Mutations at the interface of a minibinder with endonuclease V

A histidine lay among leucines and phenylalanines at the site that a 69-residue minibinder occupied on its target, endonuclease V from Mycobacteriales. All structures here were computed rather than measured, so every effect on binding is a prediction.

Target sequence: MDSAYDESGAVVAAVVVLDLDTMATVDTAVARGTTRFPYVPGLLAFRELPTTLAALERLETTPDLLVCDGQGIAHPRRFGLACHLGVLTGLPSIGVAKTVWGRCDEPDAARGSVSDITVDGEVVGRALRTQPGIKPVYVSVGHRISLDTACAQVLALAPKYRQPETTRRADHLCRTLLRDSVSRG

Starting binder sequence: DEEVIKELQKILKKLETTDDPKEFQKQFRKLRRLIKKYKKKDKEIYYGALMVIAYAKHLAENKGIKLRF

Folding the sequences together gives this model.
Amino acid sequence: MDSAYDESGAVVAAVVVLDLDTMATVDTAVARGTTRFPYVPGLLAFRELPTTLAALERLETTPDLLVCDGQGIAHPRRFGLACHLGVLTGLPSIGVAKTVWGRCDEPDAARGSVSDITVDGEVVGRALRTQPGIKPVYVSVGHRISLDTACAQVLALAPKYRQPETTRRADHLCRTLLRDSVSRG
Amino acid sequence: DEEVIKELQKILKKLETTDDPKEFQKQFRKLRRLIKKYKKKDKEIYYGALMVIAYAKHLAENKGIKLRF
Repeated sequence: MDSAYDESGAVVAAVVVLDLDTMATVDTAVARGTTRFPYVPGLLAFRELPTTLAALERLETTPDLLVCDGQGIAHPRRFGLACHLGVLTGLPSIGVAKTVWGRCDEPDAARGSVSDITVDGEVVGRALRTQPGIKPVYVSVGHRISLDTACAQVLALAPKYRQPETTRRADHLCRTLLRDSVSRG
Repeated sequence: DEEVIKELQKILKKLETTDDPKEFQKQFRKLRRLIKKYKKKDKEIYYGALMVIAYAKHLAENKGIKLRF
């Protein structure tokens, strides 16, 4: 899942459903919207999630698992984007963030290496080395999944690149939609 | 409608800061009213209110507050 927006408050969201066994795209959905929520810390998820939820409603298939570009419980509120999506949809969800929230040692360079992310002595996530020697991704639970399972699923979804294929394909779809909108102008 | 976005922000802040179960339940009722009012009128406000409810349930569990739905 991924979204993009400009300073005018226009939002684009894309959802891509993959079959984990084949890595084939089996469904996609997109939505356009606007946001009136301010661009401030603590409300950033509110700017994109209504449009993301609209995209999810357009899916013809029901995914078994949400892999979200954003935080799960490794979040200042212990309730990030992936948590919101999981609770609202009732689906298991994983947050895969590009930057860490919390204390974390660097994981070893080998693919699959992990280090715990801690806040106040509690494990809230793991830094996961998806590609050897490349910056890790930061995995945390959103909803109805264990951290061990979340890391295994994210690793399986990232066979070649740092980011999981669900995120990569959704990002490509979002960027194509933004490019097409401007070109039609 | 921007006034409703500001109301959601105030509710969110109250839910985070209050330890009073009665005040917490009061804010939760405001959210449910907004959901009913905006379900077919404004998707952003509707989903925004649902997002605050999801977080409120999380906060209630952490604070030991039992919510009436």

The histidine, target H84, belonged to a helical surface that included F46, L49, P50, L53, V87 and L88, with the acidic E57 at one side. Target loops added F37, F79 and the basic R36, R77 and R78. The binder met this site mainly through its first helix, including positions 5 to 16, and its third, including positions 44 to 58. Each mutant was made from the best design so far, the incumbent, and compared with it.

Mutant 1. I5→Y and H58→F were applied to the starting binder, where I5 rested against target R36 and F37, and H58 against target R78 and F79. The pair was computed to be unfavorable and was not kept. Both new rings retained the old partners, and Y5 added a hydrogen bond to R36. However, binder D1 lost its salt bridge to R36, binder E44 its hydrogen bond to target T35, and binder Q9 its contact with target L43. The larger residue at position 5 may have disturbed its neighbors, though neither mutation was tested alone.

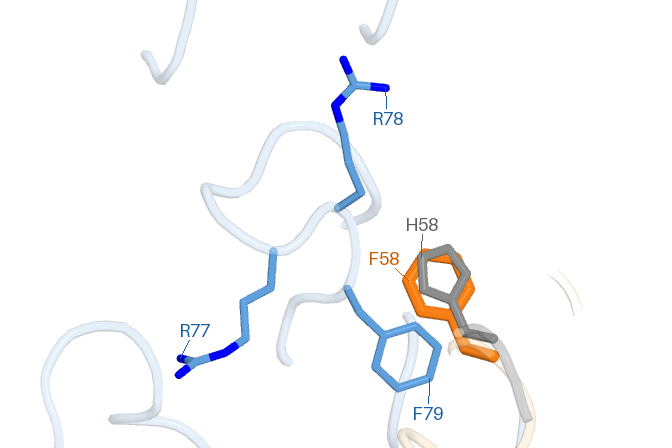
H58→F beside target R77, R78 and F79, with the old side chain in gray, the new one in orange and target residues in blue. In every panel, a dashed line is a polar contact in that particular model; the discussion ignores those that don't recur across predictions.

Mutant 2. G48→T and K57→L changed two third-helix residues. G48 had only grazed target F37, F46 and P50, and K57 had no consistent partner. The predicted effect was positive, and this mutant became the incumbent. T48 settled against F37 and F46, whereas L57 just brushed target V87. A few first-helix contacts shifted or disappeared. Threonine plausibly filled space that glycine had left beside the aromatic rings, although leucine, which favors helices, may also have contributed.

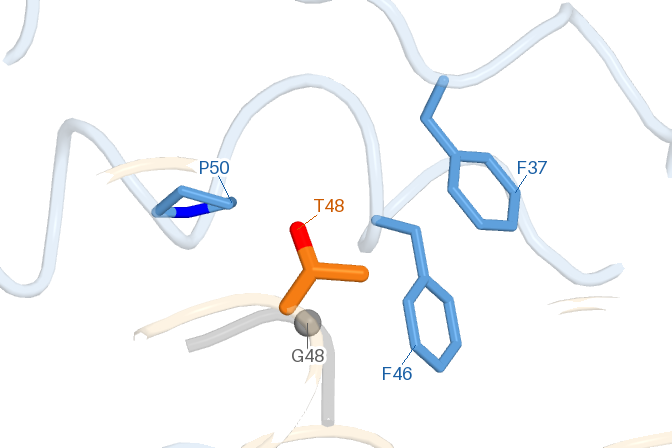
G48→T with target F37, F46 and P50.

Mutant 3. E44→R was combined with M51→I. Binder E44 had touched target T35 and held target R36 through both a salt bridge and a hydrogen bond to its backbone. M51 had lain against target A45, F46, L49, P50 and H84. The combination was computed to be strongly unfavorable, leaving the incumbent in place. R44 touched only target F37, and I51 lost A45 and F46 while keeping a backbone hydrogen bond to H84. Placing a positive charge beside R36 was a likely cause, and the branched isoleucine may also have fitted poorly.

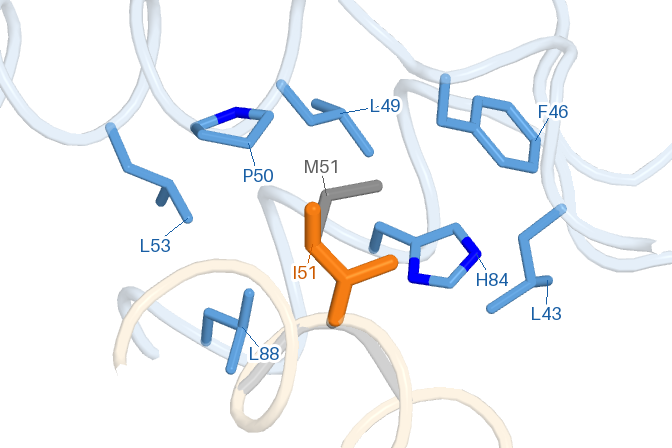
M51→I with target F46, L49, P50, H84 and nearby residues.

Mutant 4. M51→A shortened the methionine that reached target A45, F46, L49, P50 and H84, while H58→F replaced a histidine now resting on target F79 alone. Together they were computed to be favorable, and both were carried forward. A51 still touched F46 and L49 and kept the backbone hydrogen bond to H84. F58 engaged target R78 as well as F79, and binder E44 gained contact with P50. A small residue at 51 may have let the helix seat more comfortably. H58→F had also been present in mutant 1, so its value either depended on context or had been masked there.

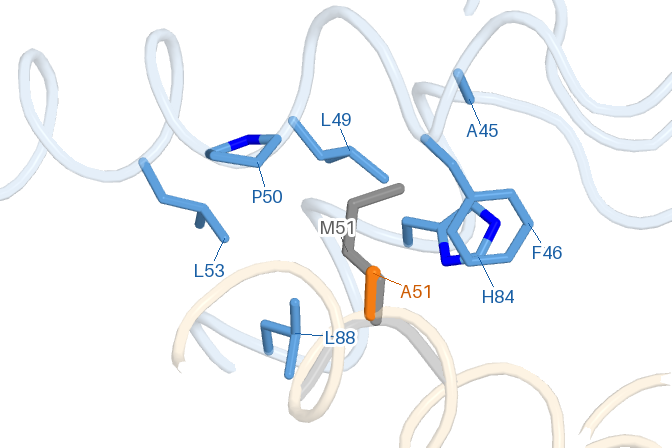
M51→A with target A45, F46, L49, P50 and H84 among the residues shown.

Mutant 5. Q9→R and F58→L altered a glutamine lying against target F37 and P38 and the phenylalanine lying against target R78 and F79. Their predicted effect was negative, and the incumbent stood. R9 kept the same partners without forming a salt bridge, while L58 retained only F79. Leucine probably lacked the broad, flat face needed to span both target side chains, and an added positive charge may have suited this arginine-rich site poorly.

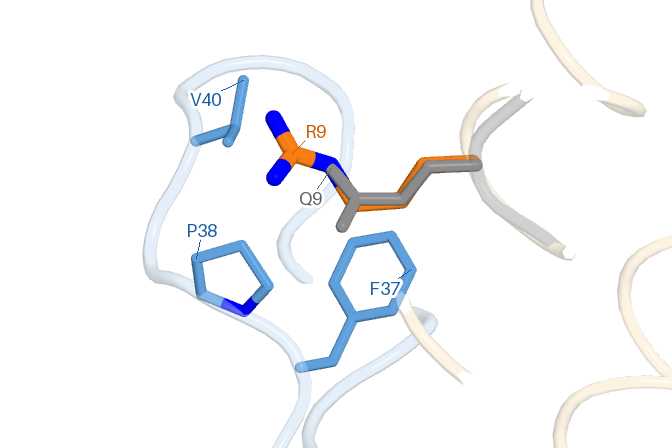
Q9→R with target F37, P38 and V40.

Mutant 6. I45→Q and L50→Q put amides in place of two hydrophobic residues. Binder I45 had made marginal contact with target R36, and binder L50 had sat against target L88. The predicted effect was strongly negative, and both were discarded. No reliable binding arrangement emerged, so new contacts could not be assigned. Glutamine may have been a poor partner for L88, or the two substitutions may have weakened the binder's own packing.

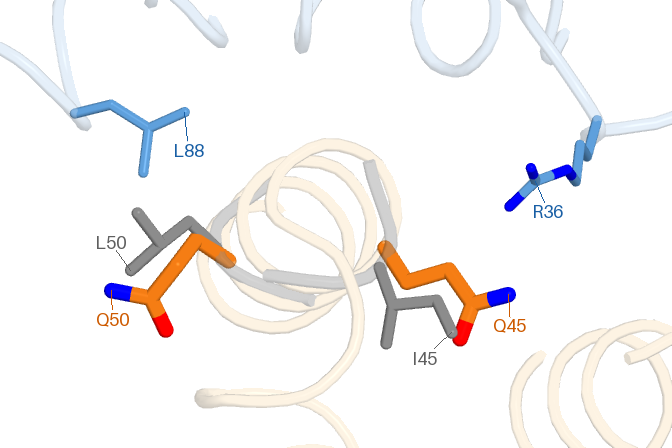
L50→Q and I45→Q with target R36 and L88.

Mutant 7. Q9→F and Y55→D were introduced where binder Q9 met target F37 and P38, and binder Y55 met target R77 and F79. This mutant was computed to be highly unfavorable and was set aside. Yet D55 formed a salt bridge with R77 and a hydrogen bond with target H84, and F9 touched target F37, V40 and L43. The contacts alone did not explain the result. One possibility was that the new polar bonds could not repay the loss of the tyrosine ring and the cost of stripping water from a carboxylate next to F79.

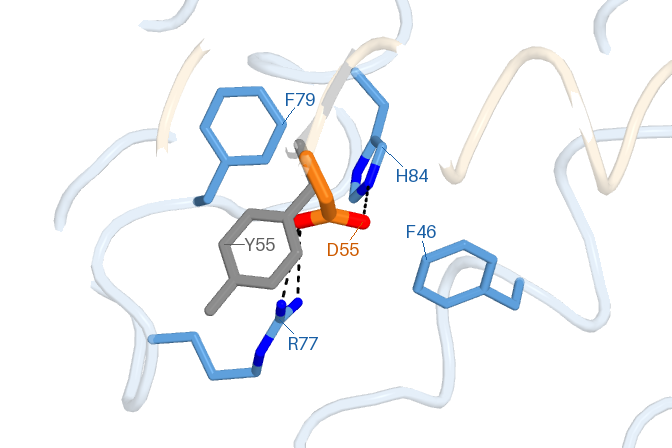
Y55→D with target F46, R77, F79 and H84.

Mutant 8. L12→V accompanied Y47→M. Binder L12 had touched target L43 and F46, while Y47 had extended across target P50, L53, A54 and E57, hydrogen bonding to the last. The effect was predicted to be negative, so the incumbent was retained. V12 kept its partners, but M47 reached only P50 and L53, and binder L50 lost contact with target L88. Methionine had no good donor for E57, which may account for part of the decline.

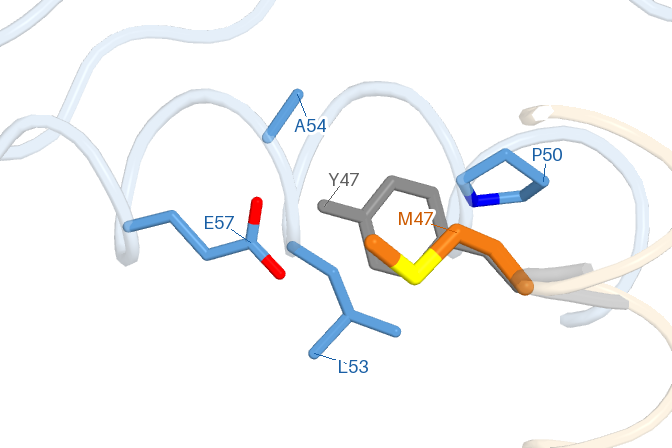
Y47→M with target P50, L53, A54 and E57.

Mutant 9. A51→D and A54→K replaced two binder alanines. A51 had faced target F46 and L49, with its backbone hydrogen bond to H84, and binder A54 had faced target F79, V87 and L88. A large negative effect was predicted, and neither mutation was kept. The complex could no longer be modeled with confidence. Both positions pointed into nonpolar surface, where larger, charged side chains would probably find neither room nor enough water.

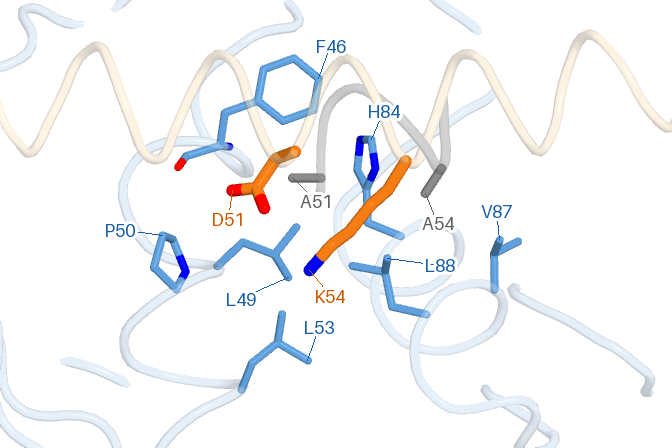
A51→D and A54→K with target F46, L49, H84, V87, L88 and their neighbors.

Mutant 10. Q9→L and Y47→R changed the glutamine beside target F37 and P38 and the tyrosine that covered target P50, L53 and A54 and hydrogen bonded to E57. The pair was computed to be favorable and gave a new incumbent. R47 preserved the packing on P50, L53 and A54 and formed a salt bridge with E57. L9 only skimmed target F37, P38 and L43. Arginine seemed the likelier source of the gain, since its long stem could cover nonpolar surface while its tip met the acid, but the two mutations were not separated.

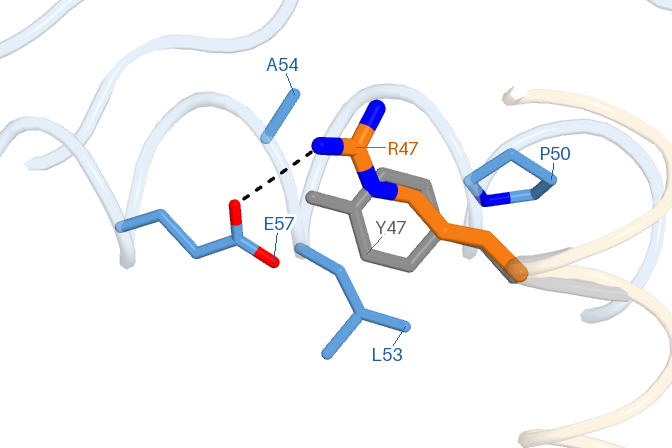
Y47→R with target P50, L53, A54 and E57.

Mutant 11. I5→Y and E44→Y placed tyrosines near target R36. Binder I5 had touched R36 and F37, and E44 had touched target T35 and P50 in addition to its salt bridge and hydrogen bond with R36. The predicted effect proved negative, and the incumbent was unchanged. Y5 added contact with target P38. Y44 reached target G33 and hydrogen bonded to the backbone of T34, but gave up both polar links to R36. Binder D1 regained a salt bridge to that arginine, apparently without making up the loss.

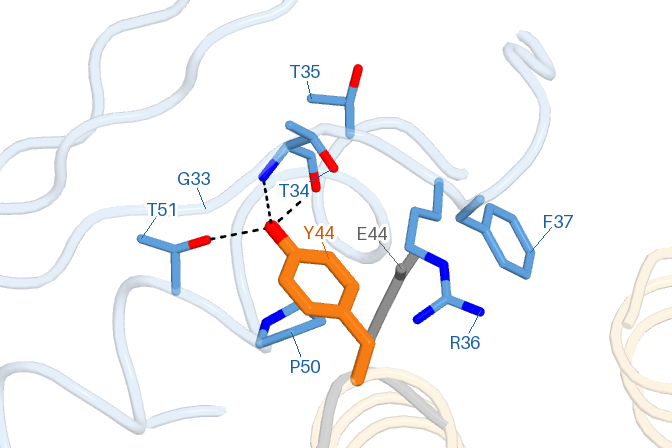
E44→Y with the target stretch from G33 to F37, along with P50 and T51.

Mutant 12. E2→Q neutralized a binder residue touching target R36, and Y55→W enlarged the ring lying against target R77 and F79. These were computed to be unfavorable and were dropped. Q2 drew back to a marginal contact. W55 kept the tyrosine's partners, but binder E16 no longer packed against R77. The larger ring may have shifted that arginine, and removing an acid near R36 may have carried its own cost.

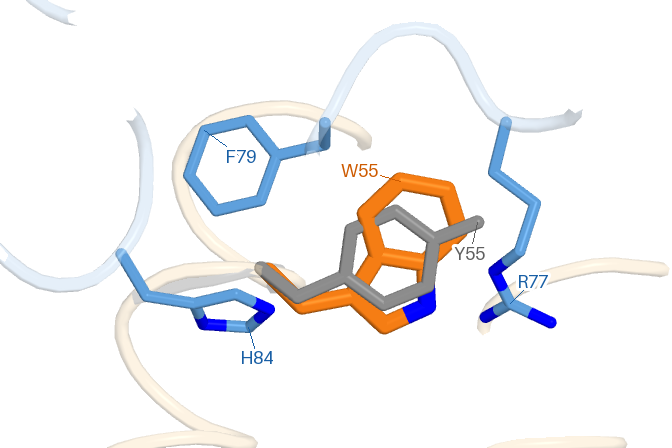
Y55→W with target R77, F79 and H84.

Mutant 13. L50→Y was paired with Y55→W, at binder positions that had contacted target L88 and target R77 and F79, respectively. The predicted effect was markedly negative, and the incumbent remained. Both new residues kept the old partners, and binder L9 gained packing on target F37 and P38, so the contacts offered no clear explanation. Because mutant 12 shared Y55→W and fell less, the bulk of tyrosine at position 50 was the main suspect.

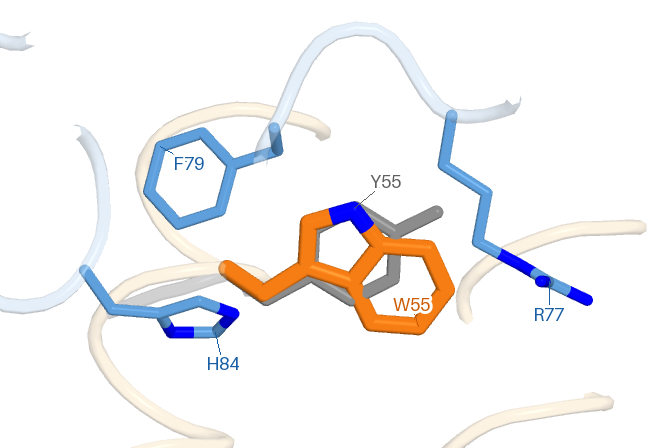
Y55→W beside target R77, F79 and H84, here in the mutant that also carried L50→Y.

Mutant 14. E44→L and T48→F replaced the glutamate bonded to target R36 and the threonine now resting on target F37. The mutant was computed to be strongly unfavorable and was not adopted. L44 touched R36 and target P50 but made no polar bond. F48 spread across target R36, F37, F46 and P50, while binder I5 lost contact with F37. The missing salt bridge, crowding by the new ring, or both could have outweighed the added nonpolar surface.

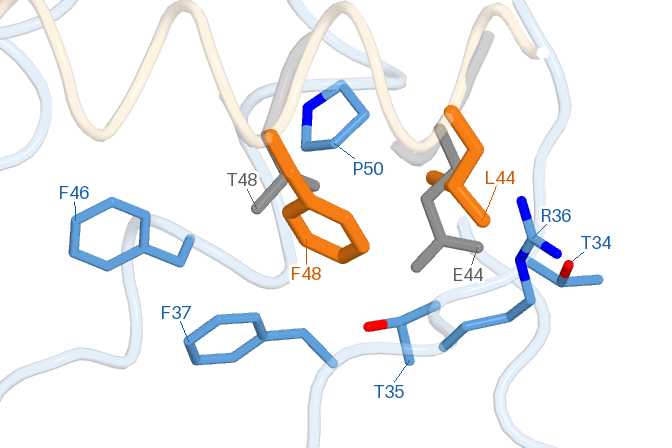
E44→L and T48→F with target R36, F37, F46, P50 and nearby residues.

Mutant 15. E44→Q removed the charge paired with target R36, and F58→H restored the original residue where phenylalanine had touched target R78 and F79. The predicted effect was negative, and the incumbent was kept. Q44 retained the glutamate's packing and hydrogen bonded to the backbone of target T34 and R36, but the salt bridge was gone. H58 touched only F79. Both losses echoed earlier mutants and suggested a preference for an acid at 44 and phenylalanine at 58.

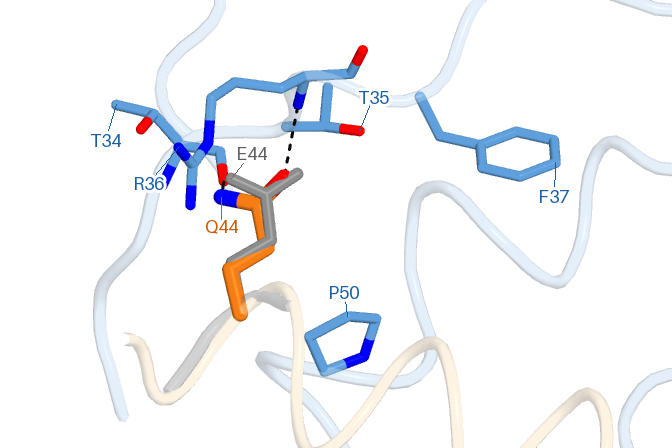
E44→Q with target T34, T35, R36, F37 and P50.

The best design overall was mutant 10, which carried Q9→L, Y47→R, G48→T, M51→A, K57→L and H58→F. Its predicted binding was far better than that of the starting binder, and its interface was modeled with confidence.

Final binder sequence: DEEVIKELLKILKKLETTDDPKEFQKQFRKLRRLIKKYKKKDKEIYRTALAVIAYALFLAENKGIKLRF

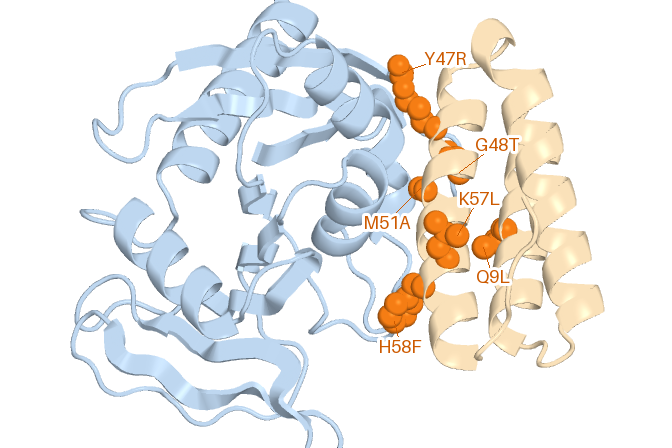
The final complex, with the target in pale blue, the binder in pale orange and side chains that differ from the start as orange spheres.

The predictions favored a close-fitting nonpolar center bordered by complementary charges, although every preference was inferred from paired mutations. At the center, the binder's third helix did best with threonine at 48 against target F37, leucine at 50 against L88, and alanines at 51 and 54 against F46, L49, F79, V87 and L88. Binder V52 also rested on F46, and the backbone at 51 hydrogen bonded to target H84. Tyrosine at 55 and phenylalanine at 58 covered the target loop from R77 to F79, while binder I5 and L12 added packing from the first helix. At the edges, binder E44 and D42 paired with target R36, binder E16 with target R77, and binder R47 with target E57.

The predictions argued against replacing the glutamate at 44, since all four mutants that did so were computed to be unfavorable. They also disfavored charges at 51, 54 or 55, glutamine at 50, and larger rings at 5, 48, 50 or 55. Extra contacts often accompanied a poorer prediction, so matching the size and charge of each side chain to its surroundings appeared to matter more than touching more of the target.